# Designing a minibinder for a putative nickel-responsive regulator

The target is a putative nickel-responsive regulator from an unclassified Candidatus Bathyarchaeota archaeon.

Target sequence: MTVISVSLTPELLERLDEFVARSGYSSRSEALRLAVRDSLAQYSLQGRQRGSVMATVTIISATRQSESHAGVMDLRNGFESLIFSNMHIHIEEGYCIEIFLVKGEAEKIMFFISRAKAVHGVREVNYTLTPLDQ

Starting minibinder: GKDKYVEISILMTKSQAKAVDRVIEEFRGKGLSIEAYLRPAKGDPNKMRLHILITPEDDDEDDDDDEEFLVKAAIFLWELLNALVEENQ

In silico complex, binder last:
Amino acid sequence: MTVISVSLTPELLERLDEFVARSGYSSRSEALRLAVRDSLAQYSLQGRQRGSVMATVTIISATRQSESHAGVMDLRNGFESLIFSNMHIHIEEGYCIEIFLVKGEAEKIMFFISRAKAVHGVREVNYTLTPLDQ
Amino acid sequence: GKDKYVEISILMTKSQAKAVDRVIEEFRGKGLSIEAYLRPAKGDPNKMRLHILITPEDDDEDDDDDEEFLVKAAIFLWELLNALVEENQ
Repeated sequence: MTVISVSLTPELLERLDEFVARSGYSSRSEALRLAVRDSLAQYSLQGRQRGSVMATVTIISATRQSESHAGVMDLRNGFESLIFSNMHIHIEEGYCIEIFLVKGEAEKIMFFISRAKAVHGVREVNYTLTPLDQ
Repeated sequence: GKDKYVEISILMTKSQAKAVDRVIEEFRGKGLSIEAYLRPAKGDPNKMRLHILITPEDDDEDDDDDEEFLVKAAIFLWELLNALVEENQ
């Protein structure tokens, strides 16, 4: 068994501890191990899709986050060829919503989604996948 | 001041870009300030990308009704979509 160290923000650690308590896991390590296993299994299953795929990807971040704004702009610029359309909604109180409609190979779309989840200041990423080829 | 807005980019054909121009001009000044520009799409010389910035008109800046702004923007975008679909048929 290999031991690693991870760095979490205080807020995320509090949420993890609540999750551990509510889910009946015996430890932080057990909860993290299962979450990683589930993420890897889900990624592997979605990567089995072949041909062209369309996805709607919604990114929610806090309105005044300069880091999340820059990161979302980097997504737009770095993945231009996948993006059929995008919409950015900014309302002064609350949060920013970025909606992407993307089309391409499943692996490239899953990579785009994983990069979206990694943007600092992003609170939530939701997506749907629709195969376009039979 | 300029605390609420909607930005949109849409990939479209050159003929679709012509078709949507009328919708954009029709909706300018109906409670929305609309800035639009068109550029060639990266990686596809036959396609254009339309960029749109939608903000409230200055006269209603102190109106706290975010829902009203979003409804007006949605009506514009619905008509824009209709123009795109009609051109594609």

None of these binders has been made or tested, so every structure and every effect on binding is a prediction.

## The binder's strands and N-terminal loop

I54V leaves predicted affinity about where it was. Ile54, on the binder's third strand, has no lasting contact with the target, and neither does the smaller valine. Binder Asp3 loses its packing against target Glu92, and binder Ile8 against target Met87, at no apparent cost. The starting sequence remains the best design so far.

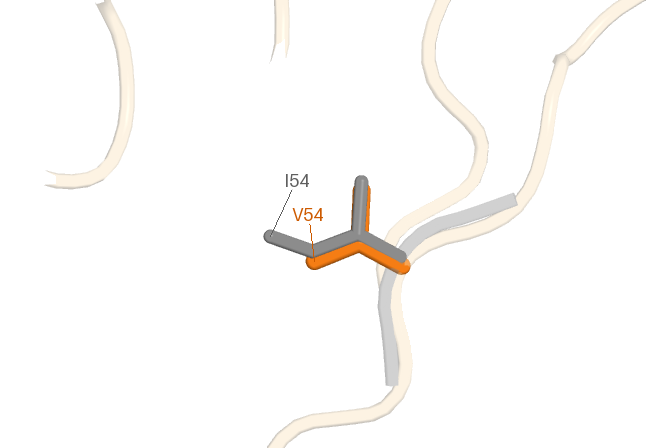
Close-up of I54V, with the old side chain gray and the new one orange; target residues, blue in these views, are too distant to appear here. Here and below, any dashes link polar atoms that lie close in one sampled model; the text counts only contacts that most of the models share.

With K2R, the design ranks about the same. The edit trades one long, positive side chain for another in the binder's N-terminal loop. Neither settles against the target, and Lys2 stays.

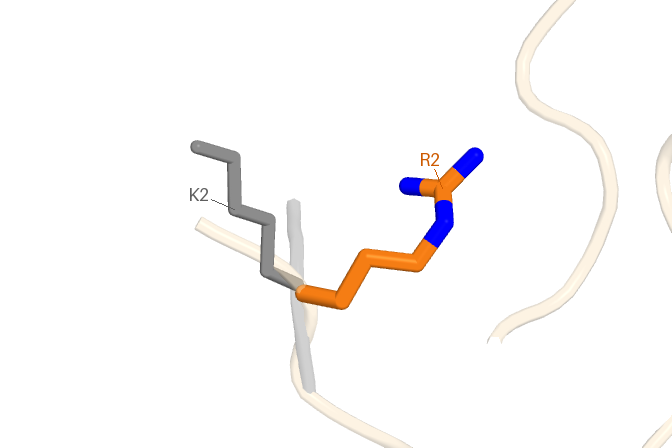
Close-up of K2R, with no target residue near enough to draw.

S9H is expected to give a weaker binder. Ser9 lies on the binder's first strand, which pairs with a target strand through backbone hydrogen bonds, and it also makes an additional hydrogen bond to target Asn86. Histidine keeps the backbone pairing and packs against target Arg76 and Asn86, but drops that additional bond. Binder Arg39 also loses its salt bridge to target Glu80, and Asp3 moves off target Glu92. The ring may be awkward to accommodate so close to the paired strands.

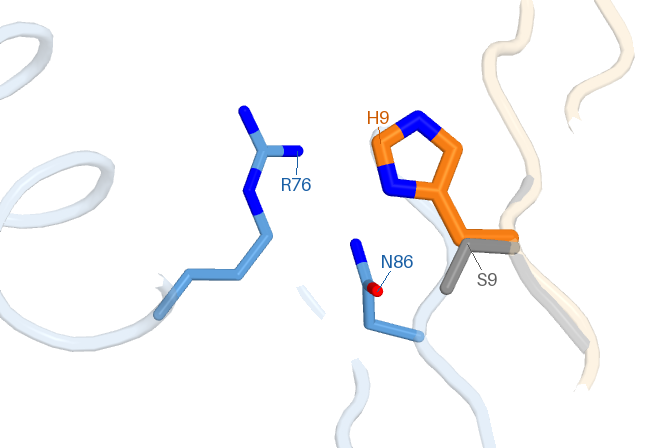
S9H beside target Arg76 and Asn86.

L11M makes no real difference to the ranking. Further along the first strand, Leu11 pairs its backbone with target Phe84 and packs against that residue. Methionine, similarly hydrophobic and of comparable size, does both jobs, though Asp3 again drifts from target Glu92. The variant is not carried forward.

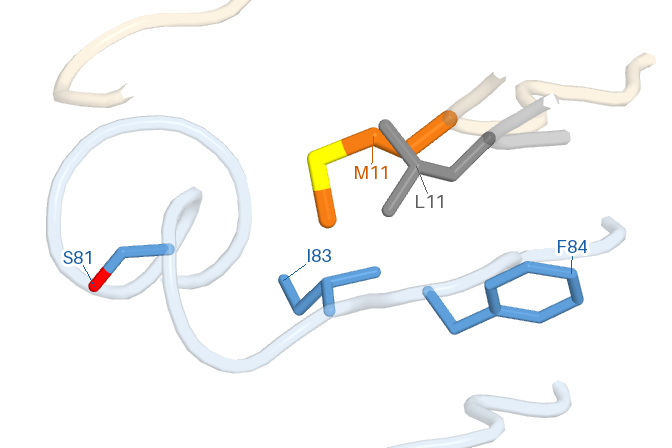
L11M with target Ser81, Ile83 and Phe84.

R49Y sends predicted affinity sharply down. From the binder's third strand, Arg49 packs against target Glu80, forms a salt bridge with it and hydrogen-bonds to the backbone of target Ile83. Tyrosine preserves the packing and the backbone contact, but a neutral ring cannot pair charges with a carboxylate. That missing salt bridge is a likely cause, although binder Ser9 also loses its additional bond to target Asn86.

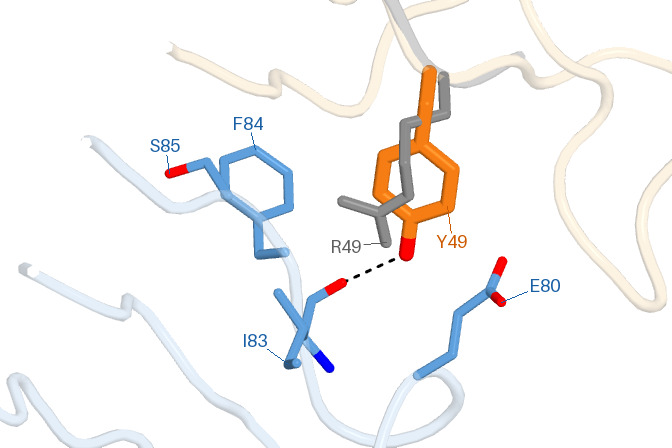
R49Y with target Glu80, Ile83, Phe84 and Ser85.

S9Y is strongly disfavored by the calculation. The model cannot place this variant on the target reliably, so there are no new contacts to compare with serine's bonds to target Asn86. Crowding by the large ring is plausible, but remains a guess.

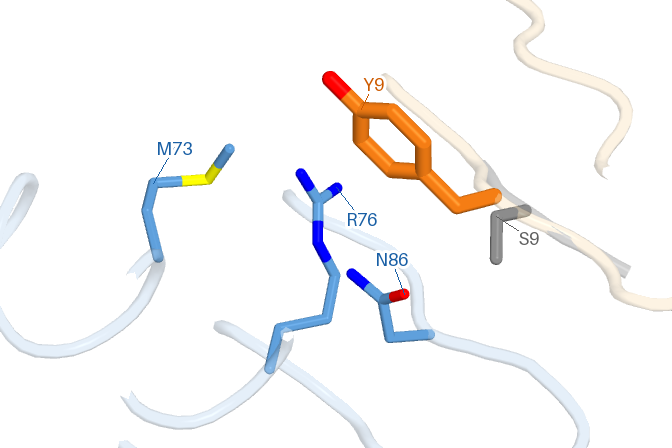
S9Y near target Met73, Arg76 and Asn86.

For D3R, predicted affinity rises. Asp3, in the loop leading into the binder's first strand, makes a backbone hydrogen bond to target His90 but holds its negative charge close to target Glu92. Arginine removes that clash of like charges, still packs against Glu92, and pairs backbone to backbone with it in place of the His90 bond. No salt bridge appears, so the gain probably comes from relieved repulsion and slightly longer strand pairing. This is now the best design so far, and the following variants carry Arg3.

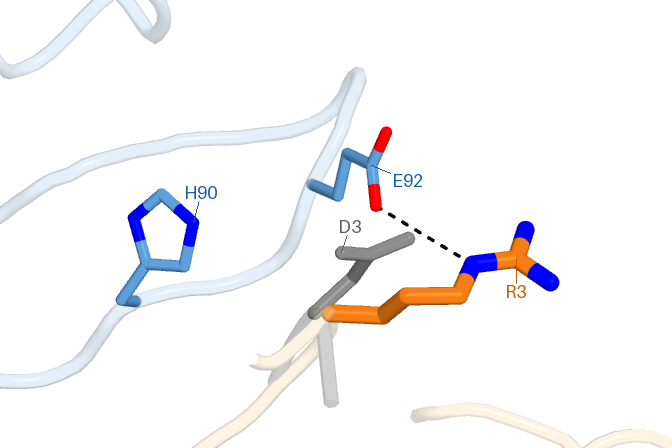
D3R alongside target His90 and Glu92.

## The first strand, facing target Asn86 to His90

Y5D makes the design much less likely to bind, by the model. In the best design so far, binder Tyr5 packs against target His88 and His90, hydrogen-bonds to target Gln65 and pairs its backbone with His90. Aspartate retains only the backbone pairing, and nearby Arg3 loses its backbone bond to target Glu92. A short, charged side chain seems a poor substitute for a ring that can cover the histidines.

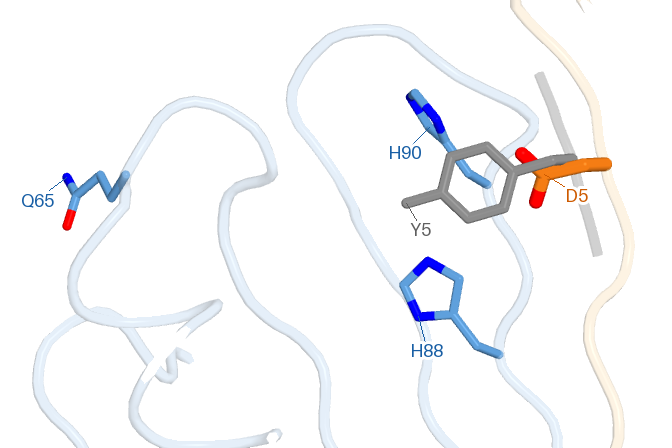
Y5D with target Gln65, His88 and His90.

The E7D variant ranks lower. Binder Glu7 forms a salt bridge with target Arg76 and pairs its backbone with target His88. Aspartate does the same, so the contacts do not explain the drop. In general, aspartate has less reach than glutamate and is less comfortable in a strand, and either could matter here.

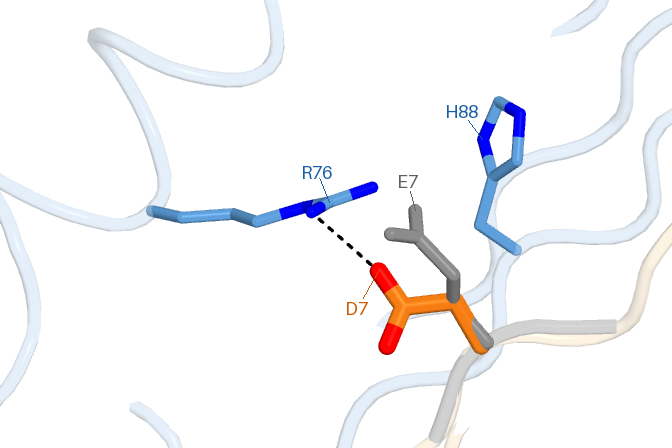
E7D with target Arg76 and His88.

S9H, now on the Arg3 background, is expected to be a much weaker binder. Histidine again packs against target Arg76 and Asn86, and this time it has both the backbone pairing and an additional hydrogen bond to Asn86. Binder Arg49 even gains a bond to the backbone of target Phe84. A missing hydrogen bond therefore cannot be the whole story at position 9; strain from the larger side chain could account for both histidine results.

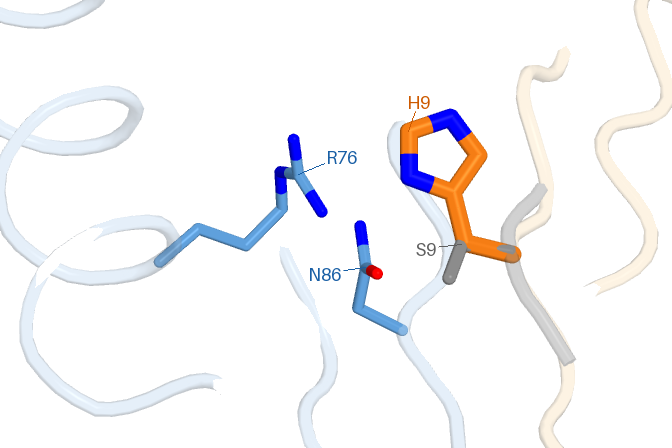
S9H on the Arg3 background, beside target Arg76 and Asn86.

## The second helix and the first strand

With L70Y, predicted affinity falls steeply. Leu70, on the binder's second helix, packs against target Ile91. Tyrosine instead lies against target Ile89 and hydrogen-bonds to the backbone of target His90. Binder Lys4 and Asp66 also come off Ile91, and Arg3 loses its backbone bond to target Glu92. The bigger side chain appears to unsettle this whole end of the interface, and new packing of binder Arg49 on target Glu80 does not make up for it.

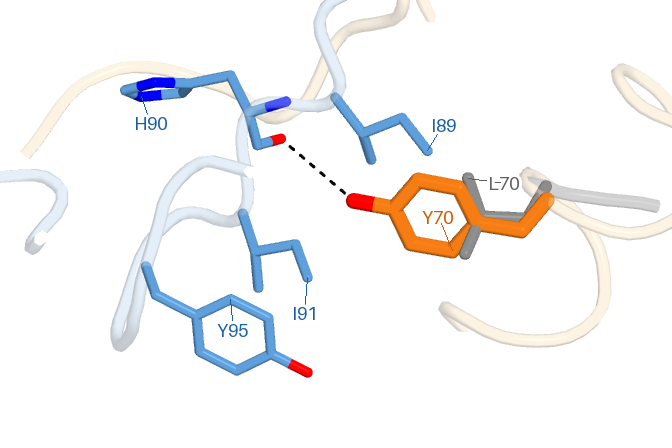
L70Y among target Ile89, His90, Ile91 and Tyr95.

Y5T ranks far below the best design so far. Threonine generally suits strands and maintains the backbone pairing with target His90. Yet it provides neither tyrosine's packing on target His88 and His90 nor its bond to target Gln65, and binder Arg3 lets go of target Glu92. Since a neutral replacement fares badly just as aspartate does, the loss of the ring is the likelier explanation for both.

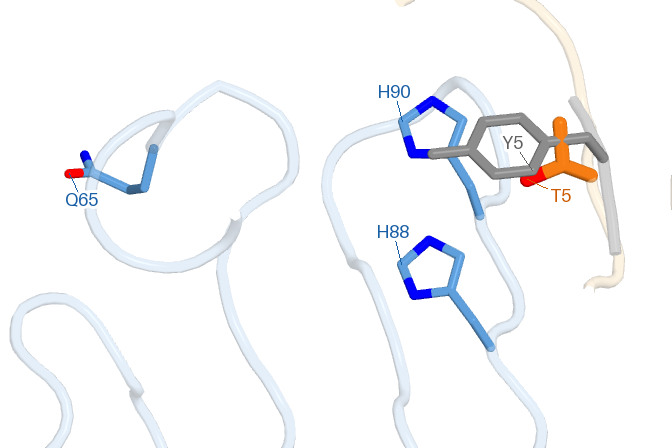
Y5T with target Gln65, His88 and His90.

L70V is disfavored by the calculation. Valine is hydrophobic but shorter than leucine, and it loses the packing on target Ile91 without finding another partner. It is also less suited to a helix. Taken with the tyrosine variant, this suggests that leucine is close to the size this spot accommodates best.

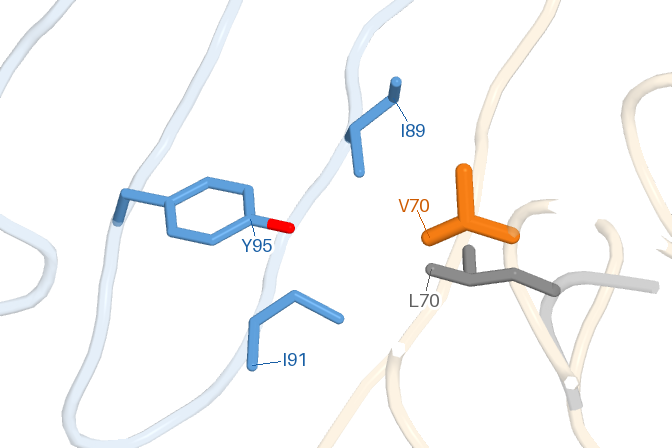
L70V near target Ile89, Ile91 and Tyr95.

S9D lowers predicted affinity by a wide margin. Aspartate keeps only the backbone pairing with target Asn86. Binder Glu7 loses its salt bridge to target Arg76, and binder Asp66 leaves target Ile91, while Arg49 gains packing on target Glu80. A second acid beside Glu7 may disturb the local arrangement. Every replacement tried at position 9 is larger than serine, which points to a site suited to something small and neutral.

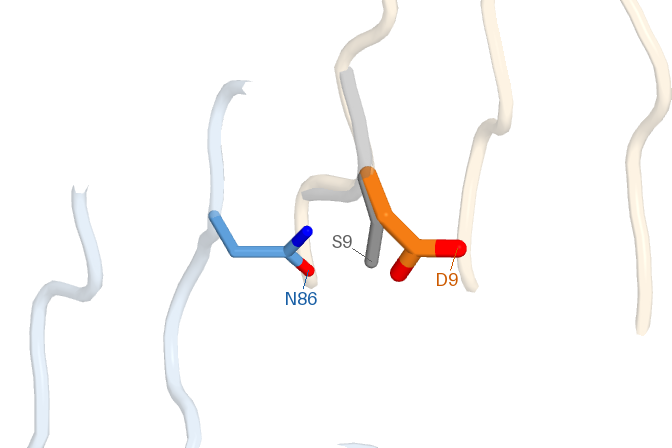
S9D beside target Asn86.

I10R is neither favored nor disfavored. Ile10, on the binder's first strand, only grazes target Phe84 and Ser85. Arginine's long side chain packs against both, and binder Arg49 picks up packing on target Glu80. The added contact brings no clear predicted benefit, so Ile10 stays.

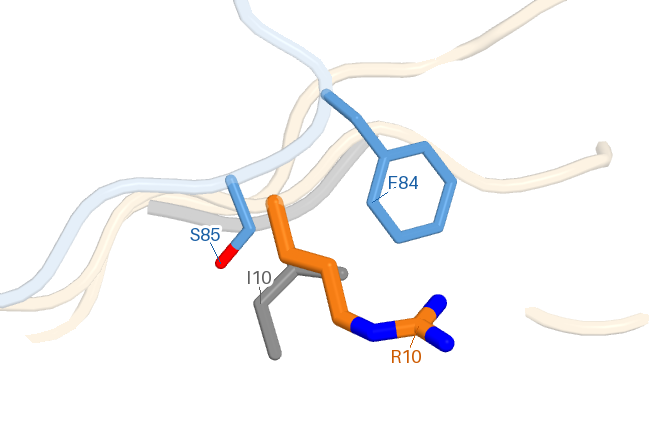
I10R with target Phe84 and Ser85.

I10Y is less likely to bind, by the model. Tyrosine rests on target Ser85, where isoleucine has only a glancing contact, and that does not account for the decline. Because the long but flexible arginine is tolerated, the rigidity of the ring may be the difficulty.

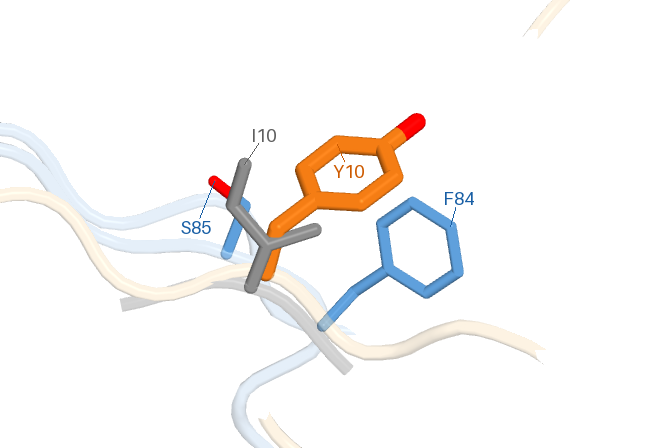
I10Y with target Phe84 and Ser85.

## The second helix against the target's sheet

L77W is expected to give a stronger binder. Leu77, on the binder's second helix, hardly reaches target Met87. Tryptophan spreads across target Asn86, Met87, Ile99 and Leu101 and hydrogen-bonds to target Ser85. Its broad ring and polar NH seem well matched to a largely hydrophobic patch with a hydroxyl at its edge, which leucine leaves underused.

Binder Leu70 now packs against target Ile89. The variant comes out ahead even though binder Glu7 loses its salt bridge to target Arg76 and binder Asp66 leaves target Ile91. With Arg3 and Trp77, it becomes the best design so far.

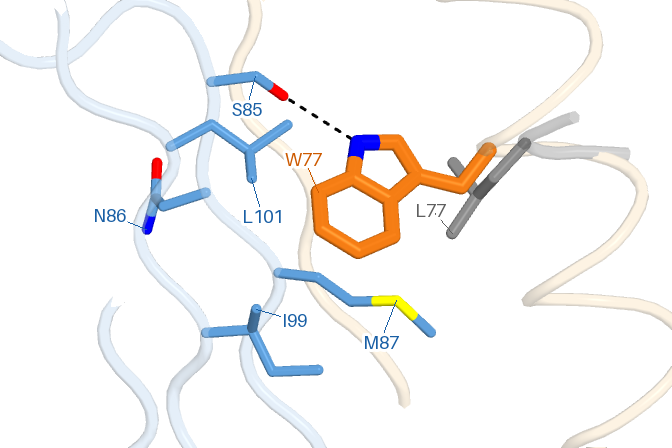
L77W with target Ser85, Asn86, Met87, Ile99 and Leu101, the previous binder overlaid on the new pose.

After L81I, predicted affinity is essentially unchanged. One helical turn beyond Trp77, binder Leu81 packs against target Phe84 and Leu101. Isoleucine only brushes them, but binder Ile10 now packs against target Phe84 and Ser85, which may compensate. Leu81 is retained.

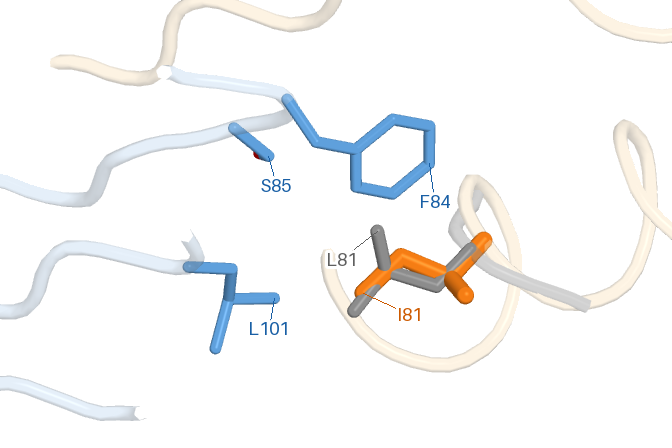
L81I with target Phe84, Ser85 and Leu101.

## The whole interface

The best design overall is D3R+L77W, which ranks far higher than the starting minibinder and has a confidently modelled interface.

Final sequence: GKRKYVEISILMTKSQAKAVDRVIEEFRGKGLSIEAYLRPAKGDPNKMRLHILITPEDDDEDDDDDEEFLVKAAIFWWELLNALVEENQ

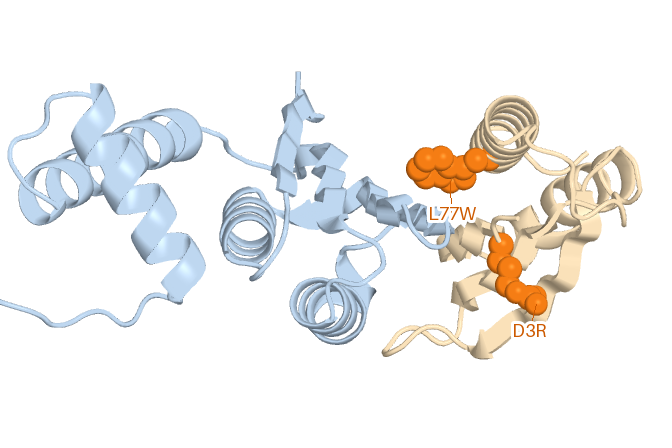
The final complex, with the target pale blue, the binder pale orange and the D3R+L77W side chains as orange spheres.

## What this target wants

The predictions favor a binder that pairs a strand with the target from Phe84 to Glu92, using the backbones of binder residues 3, 5, 7, 9 and 11. Along that stretch they favor arginine over aspartate at position 3, next to target Glu92, and an aromatic ring at position 5, over target His88 and His90. Position 7 does better with glutamate than aspartate, though its salt bridge is absent from the final model. Position 9 prefers a small, neutral serine facing target Asn86, and position 11 accepts leucine or methionine against target Phe84.

Hydrophobic packing complements the strand pairing. Binder Val6 and Ile8 lie against target Met87, with Val6 also reaching Ile89, though neither was varied. From the helix, the calculation favors leucine at position 70, near target Ile89 and Ile91, and tryptophan at position 77, covering target Met87, Ile99 and Leu101 while bonding to Ser85. Leucine and isoleucine serve about equally at position 81. Target Glu80 appears to call for a positive partner, supplied by binder Arg49.

The changes to avoid, by these predictions, are shrinking Tyr5, shortening Glu7, adding bulk or negative charge at position 9, placing tyrosine at position 10, trading away the charge of Arg49, and making Leu70 larger or smaller. Extra contact alone is a poor guide: a bigger side chain is favored where it seems to fill unused space, and disfavored where it appears to crowd the strand pairing or displace its neighbors.